# A nanobody against the heme ABC exporter protein CcmA

The target was the heme ABC exporter ATP-binding protein CcmA from Alphaproteobacteria.

Target sequence: MLLSVDNLSVSRGGISLFEGLNFTVSTGEFVLINGGNGVGKTSLLRSIAGLQPIDKGKIAINADNFIFAGDANGIKTSLTVLENLRFWSAIFGGKNLHEALEKFQLRRLKNRFSGKLSAGQKRRLSLARLLLTDRPIWLLDEPTVSLDKRSMQQFSKILKNHLEAGGAAVVATHIDLGLTLSSLSINLEDYQMENGNINASAKAFL

Starting nanobody: QVQLVESGGGLVQPGRSLRLSCAASGYSSGFNLMAWYRQAPGKQRELVASIRSNGNTNYADSVKGRFTISRDNGKNTVYLQMNSLKPEDTAVYYCNVGGGEYWGQGTQVTVSS

Co-folded model of the target and the binder:
């Protein structure tokens, strides 16, 4: 077991987002977090990544076992594509720059300053970090935002390969990724407080 | 945006102590999990210690019993007390939040006679 979320409750600005969330993630498993904008998908991932406090419950995850790709892209805009990848590669021991450039279709952009990239190109660069680390758990916040259909399909293949190699993922999105590898789908709207009660579905706790 | 500033590194003799600090900012509600990593030349970054806002800690085996992580939740600051330093502890020490997404610039620790 790589991640355990037990009776988790999270708020933002003093307003409850969701309560009583339970799930686990093991090797090869993929958890899809869906629901509308503002339901708390980003706050859930930030809580798991340790970037914000929780109201109730427990999160069990090793600090060294995950990589979080959040909404900020994490790109150094004054550096080229290649310089950004070299920075991340040095952090994780010098892995696979060639594979990251090829798999995310960045080879022709490698000498471009990252500040000059389109939103979709910046997203691809941000996701390329995933191939530069051996960390088993991917925490991904809307990873396909700004991607065209081809790039979404390539990302789905990369995610599939990660899971087949024994990795795991928690992905927050409101868009269907077309993946058959999902082991659990959680709609956070089912965990919102309504009239003092939690609207949980049977699917959410299996 | 997240900003991390490390301080407290230096050159020390084996057996001596250092105390590192890292001030973190970027979210109004604070951070639940803060960590220290280190990176020796030619090696990947490795986790040294982590601490949650409730005080729960985790340590690498190589530093357990010698290093102590602590935090001041009111200041969003994490500390690493490093006792009984060995030459093997020589590295750049980095503060981290967000599982490898946010890193400081690092502070050099050199343990040499």
């Amino acid at each position: 077991m790589l991640l355990s979320v037990d009776n988790l409750s999270v708020s933002r600005g003093g307003i409850s987002l969701f309560e009583g969330l339970n799930f686990t993630v093991s090797t090869g498993e993929f958890v899809l977090i869906n629901g509308g904008n503002g339901v708390g998908k980003t706050s859930l991932l930030r809580s798991i990544a340790g970037l914000q406090p929780i109201d109730k419950g427990k999160i069990a995850i090793n600090a060294d076992n995950f990589i979080f790709a959040g909404d900020a892209n994490g790109i150094k805009t004054s550096l080229t594509v290649l310089e950004n990848l070299r920075f991340w590669s040095a952090i994780f021991g010098g892995k696979n720059l060639h594979e990251a450039l090829e798999k995310f279709q960045l080879r022709r952009l490698k000498n471009r300053f990252s500040g000059k990239l389109s939103a979709g190109q910046k997203r691809r660069l941000s996701l390329a970090r995933l191939l530069l680390t051996d960390r088993p758990i991917w925490l991904l916040d809307e990873p396909t935002v700004s991607l065209d259909k081809r790039s979404m399909q390539q990302f789905s293949k990369i995610l599939k390969n990660h899971l087949e190699a024994g990795g795991a993922a928690v992905v927050a999105t409101h868009i269907d990724l077309g993946l058959t590898l999902s082991s659990l789908s959680i709609n956070l709207e089912d965990y919102q407080m309504e009239n003092g009660n939690i609207n949980a579905s049977a699917k959410a706790f299996l | 945006q997240v900003q991390l500033v490390e301080s407290g590194g230096g050159l020390v003799q084996p057996g001596r102590s250092l105390r590192l600090s890292c001030a973190a900012s970027g979210y109004s509600s604070g951070f639940n999990l803060m960590a220290w990593y280190r990176q020796a030349p030619g090696k990947q970054r490795e986790l040294v210690a982590s601490i949650r806002s409730n005080g729960n800690t985790n340590y690498a085996d190589s530093v357990k019993g010698r290093f102590t992580i602590s935090r001041d939740n009111g200041k969003n600051t994490v500390y690493l007390q490093m006792n009984s330093l060995k030459p093997e502890d020589t590295a750049v020490y980095y503060c981290n939040v967000g599982g490898g997404e946010y890193w400081g610039q690092g502070t050099q620790v050199t343990v040499s006679s």

All structures and binding changes described here were predicted by a model, and none was measured.

## CDR3 and the edge of CDR2

Step 1. E101->Y in the binder's CDR3 made predicted binding much weaker. The glutamate had rested against target F68, whereas the tyrosine variant could not be placed reliably on the target. An aromatic ring might seem a natural partner for F68, but the site may need a negative charge or a slimmer side chain. The starting nanobody remained the working design.

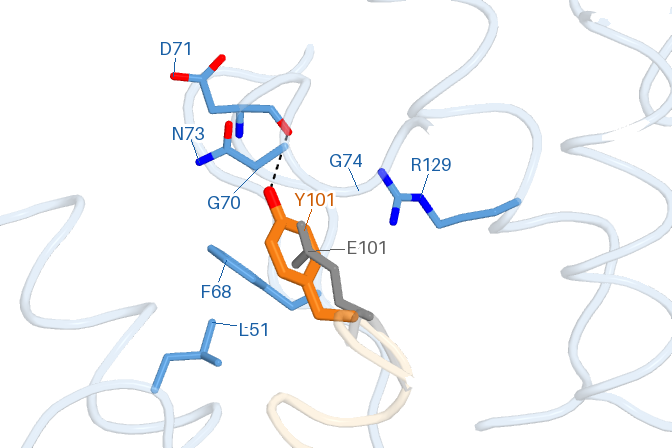
E101->Y, with the old side chain gray, the new one orange and target residues blue, including F68, N73 and R129. Throughout, dashed lines are the polar contacts of just the one model drawn; the text counts only contacts that most of the models share.

Step 2. When G98->S was introduced into CDR3 of the working design, predicted binding declined sharply. The glycine had only grazed target A49, L51, F66 and F68, and serine left the binding mode uncertain. This hydrophobic patch may have no room for a polar side chain, or the loop may need glycine's backbone freedom. G98 was kept.

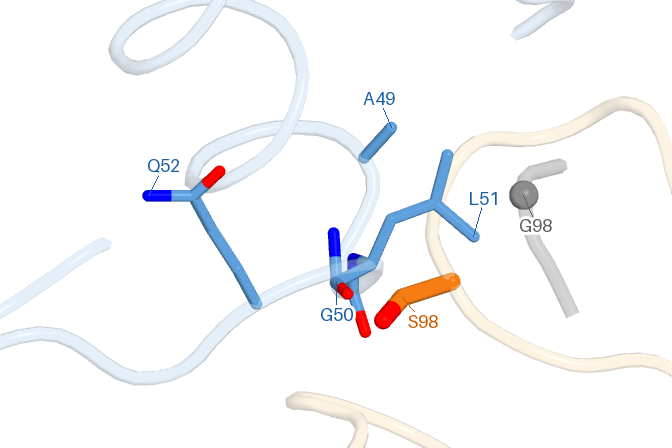
G98->S, overlaid on the earlier pose beside target A49, G50, L51 and Q52.

Step 3. Mutation E101->R had a strongly unfavorable predicted effect and was dropped. It reversed the charge of the binder residue lying against target F68, and no dependable complex emerged. Together with the tyrosine result, this suggested a preference for an acid of modest size.

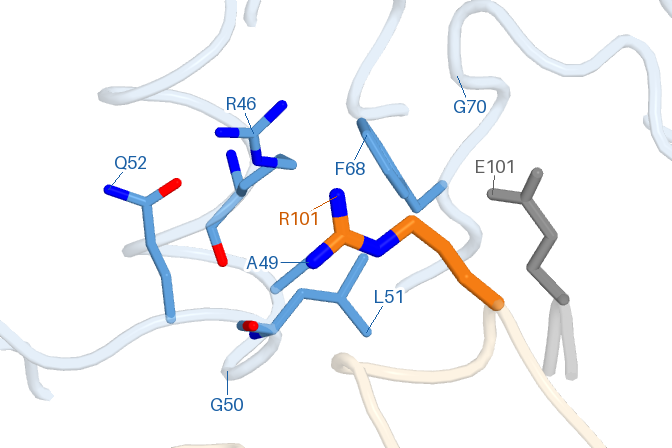
E101->R, overlaid on the earlier pose near target R46, L51 and F68.

Step 4. Built into the working design, the CDR2 mutation N58->Y greatly loosened modelled binding and was discarded. The asparagine had merely brushed target N62, and the variant had no well-defined position on the target. So slight a contact did not explain so large a loss.

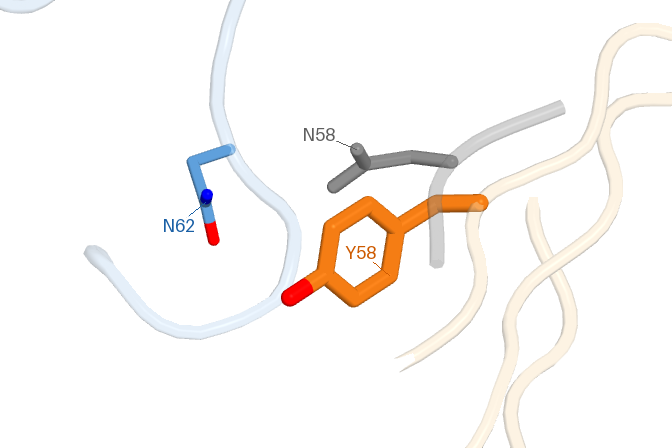
N58->Y beside target N62.

## CDR1 along target L51

Step 5. Y27->D/F31->Y made predicted binding stronger. Binder Y27 had leaned on target R46 and L51, while the aspartate found no lasting partner at this stage. The ring at binder position 31 stayed against L51. Nearby, binder S28 gained a hydrogen bond to the backbone of target L51, and binder N32 gained bonds to the backbone of target S47 and Q52.

The loop may have settled closer to the target's main chain, though neither mutation could be credited separately. Both entered the working design.

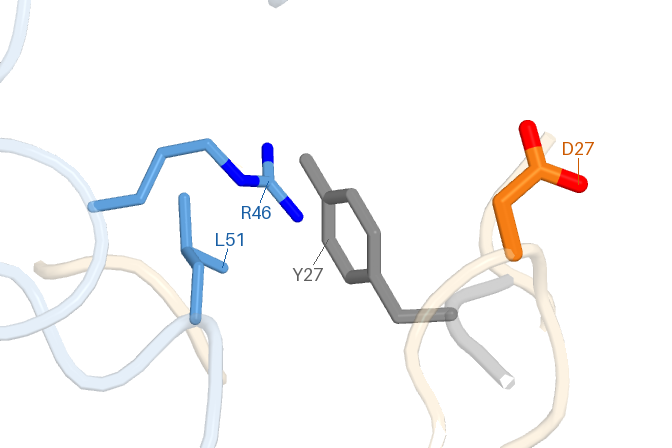
Y27->D with target R46 and L51.

## Loop glycines and CDR2

Step 6. When G99->K was introduced into CDR3, computed binding fell steeply. The glycine's backbone had hydrogen-bonded to target R135, and the lysine variant could not be positioned with confidence. A long, positive side chain may have crowded the loop or been repelled by that arginine. G99 stayed.

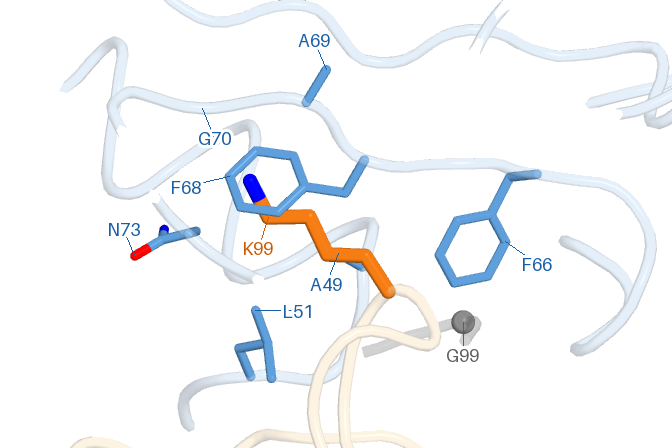
G99->K, overlaid on the earlier pose near target L51, F66, F68 and N73.

Step 7. The predicted effect of R52->Y in CDR2 was strongly unfavorable. Arginine had hydrogen-bonded to the backbone of target I59 and I61, and tyrosine kept only the bond to I61. Binder N32 and Q44 also lost their bonds to the backbone of target S47 and F92, respectively, although binder Y37 gained contact with target D64. A lone hydroxyl probably could not span the backbone sites that arginine's broad tip reached. R52 was retained.

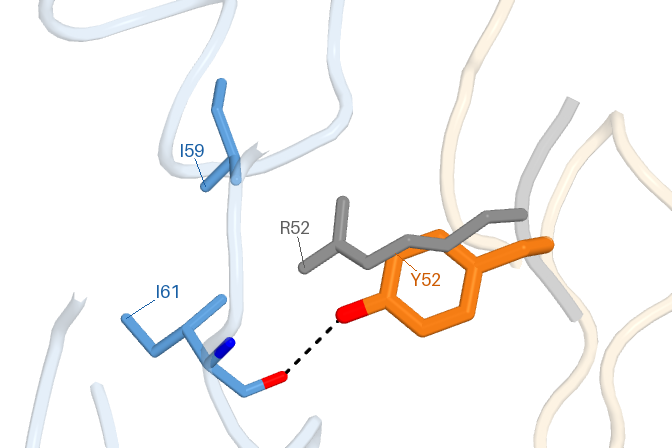
R52->Y with target I59 and I61.

Step 8. Placed in the working design, the CDR1 mutation G30->R greatly loosened predicted binding and was set aside. Glycine had skimmed target L51, Q52 and P53, and with arginine the model found no convincing arrangement. The loop may pass too close here for a large side chain, or need a turn that favors glycine.

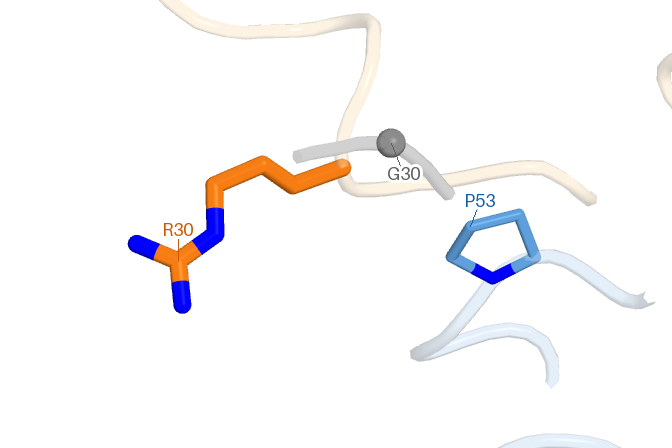
G30->R beside target P53.

Step 9. N54->D in CDR2 made modelled binding stronger and was carried forward. Neither asparagine nor aspartate touched the target consistently, so the contacts did not explain the gain. An indirect effect of charge or loop shape was possible.

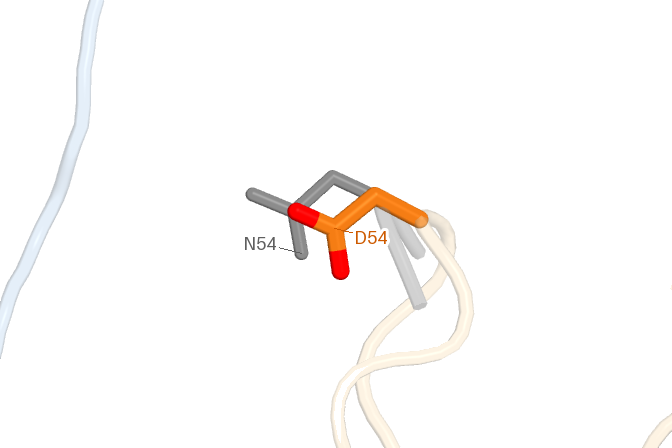
N54->D, with no target residue close enough to be drawn.

## CDR1 and CDR3 around target G50 and F68

Step 10. When L33->I was introduced into CDR1, predicted binding declined sharply. Leucine had made a main-chain hydrogen bond with target G50 and nestled against target A63 and F66. Isoleucine only lay against G50, and binder N32 lost its bond to the backbone of target S47. Branching closer to the main chain probably pushed this segment out of alignment, despite the similar size and hydrophobicity. L33 was kept.

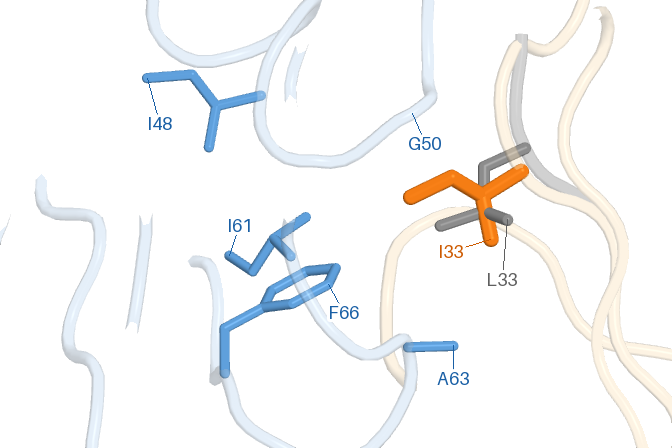
L33->I among target G50, A63 and F66.

Step 11. Mutation N32->L in CDR1 was strongly unfavorable for computed binding and was not kept. Leucine preserved the main-chain bond and close contact with target G50, and it reached target I54. However, it could not make asparagine's hydrogen bonds to the backbone of target S47 and Q52, and binder R45 came away from target I91. The added hydrophobic contact apparently did not make up for the lost polar bonds.

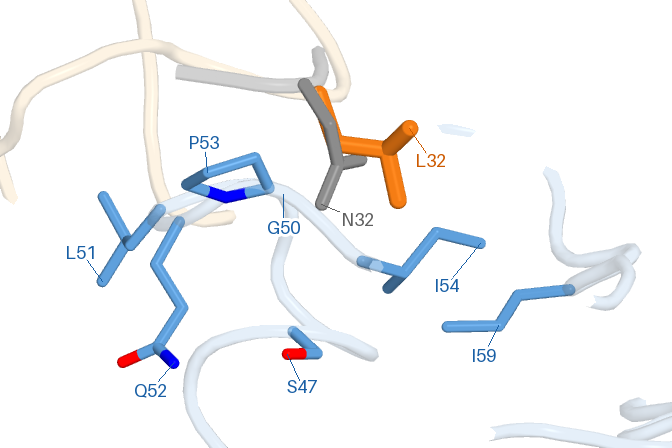
N32->L with target S47, G50, Q52 and I54.

Step 12. Built into the working design, Y31->K/G98->Y greatly loosened predicted binding, and both mutations were dropped. They removed the CDR1 ring resting on target L51 and added a bulky CDR3 ring where glycine had lightly met target A49, L51, F66 and F68. No trustworthy complex resulted. The earlier serine made position 98 a plausible cause, but the two effects could not be separated.

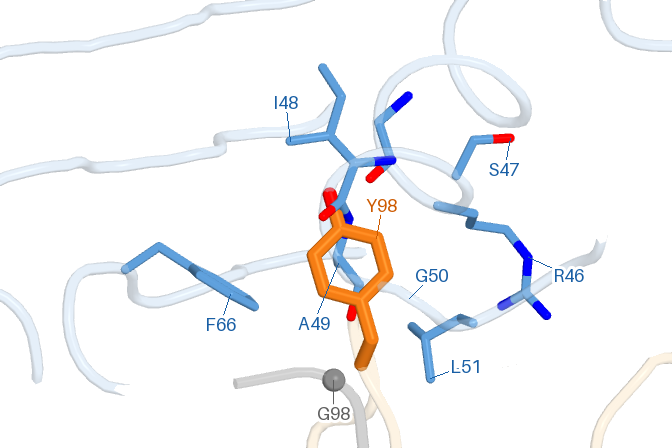
G98->Y, overlaid on the earlier pose near target A49, L51 and F66.

Step 13. G98->R/E101->Q made predicted binding much weaker, leaving the working design unchanged. By now, binder E101 formed a salt bridge with target R129 as well as touching F68. Neutral glutamine could not keep that charge pairing, while arginine put bulk and charge beside the hydrophobic patch around target L51 and F66. The variant's placement was uncertain, and either mutation could have been responsible.

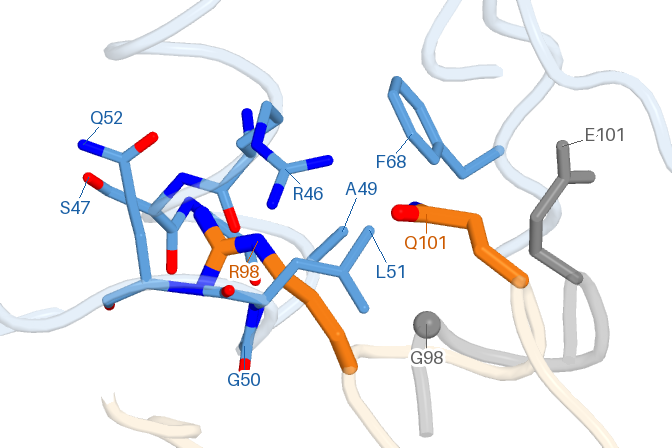
G98->R/E101->Q, overlaid on the earlier pose near target R46, A49, L51 and F68.

Step 14. When N32->Y was introduced into the working design, predicted binding improved, and the mutation was adopted. Like leucine, tyrosine kept the target G50 contacts, reached target I54 and gave up the bonds to target S47 and Q52. Unlike leucine, it also pressed against target I59 and hydrogen-bonded to its backbone. Binder R52 lost its bond to the backbone of target I61.

Position 32 therefore seemed to favor a side chain able to bond to the target's main chain, with tyrosine adding hydrophobic contact that asparagine lacked.

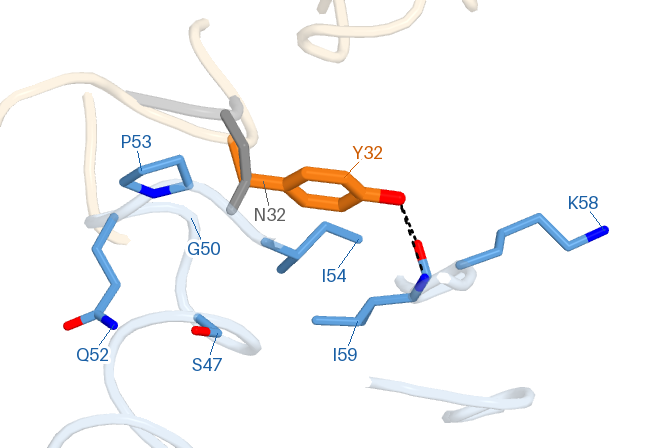
N32->Y with target G50, I54 and I59.

Step 15. The modelled effect of S28->P/E101->S was strongly unfavorable, and the pair was discarded. Binder S28 had bonded to the backbone of target L51, and proline has neither a hydroxyl nor a backbone NH to donate. Binder E101 had contacted target F68 and N73, hydrogen-bonded to N73 and the G74 backbone, and paired with R129. A short, neutral serine was unlikely to sustain that network. No reliable pose emerged, and neither mutation was tested alone.

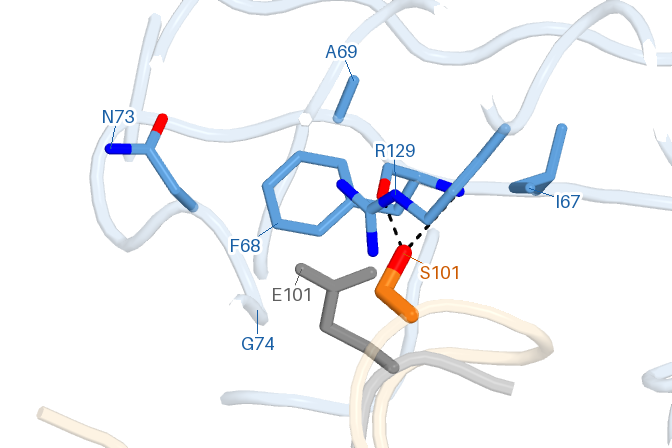
E101->S with target F68, N73, G74 and R129.

Step 16. Added to the working design, Y32->F/L33->R greatly loosened predicted binding and was not carried forward. Both original residues had made main-chain bonds with target G50, and the variant's binding mode was unresolved. Phenylalanine lacked the hydroxyl that presumably bonded to target I59, while arginine brought a long, charged chain where leucine had met target A63. Either change, or both, might have caused the loss.

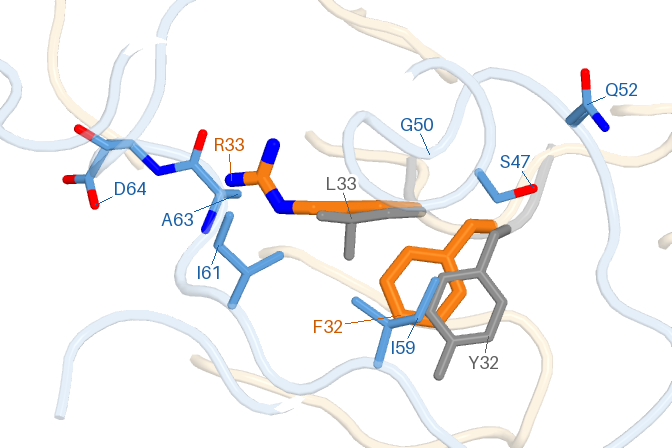
Y32->F/L33->R, overlaid on the earlier pose near target G50, I59, A63 and D64.

## The whole interface

The best design came from step 14 and carried Y27->D/F31->Y/N32->Y/N54->D. Its predicted binding was much stronger than the starting nanobody's, and its interface was modelled with confidence.

Final nanobody: QVQLVESGGGLVQPGRSLRLSCAASGDSSGYYLMAWYRQAPGKQRELVASIRSDGNTNYADSVKGRFTISRDNGKNTVYLQMNSLKPEDTAVYYCNVGGGEYWGQGTQVTVSS

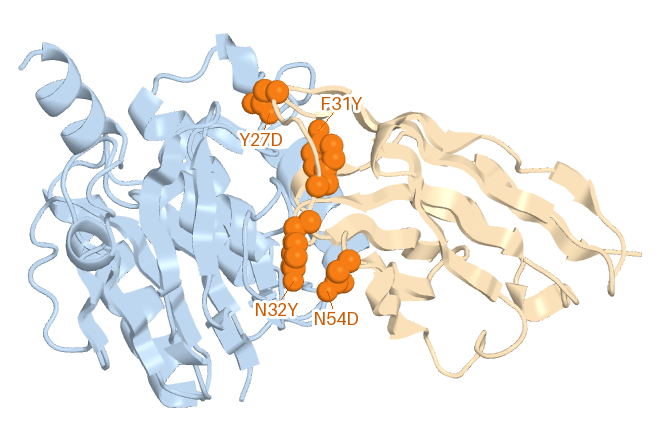
The final complex, with the target pale blue, the binder pale orange and the side chains that differ from the start as orange spheres.

The predictions favored a binder whose CDR1 hydrogen-bonded to the target's backbone. Binder S28 bonded to target L51, and the main chain at binder positions 32 and 33 paired with target G50. Tyrosine did best at 32, combining hydrophobic contact with a bond to target I59, and leucine was preferred at 33. Binder D27 and Y31 were favored as a pair, with D27 forming a salt bridge to target R46 in the final model. In CDR2, the predictions favored arginine at 52 and, for unclear reasons, aspartate at 54.

In CDR3, they favored glycines at 98 and 99 and a glutamate at 101 facing target F68, N73 and R129. Other binder contacts were present but untested: V97 and Y102 on target L51, and framework Y37, Q44, L47 and W103 across target A63, D64, I91, G93 and R135.

The predictions argued against replacing the binder's glycines at 30, 98 and 99, removing the acid at 101, or placing tyrosine at 52 or 58. Leucine at 32 and isoleucine at 33 were also disfavored, suggesting that hydrophobic contact helped here only when hydrogen bonds to the target's backbone were kept or replaced.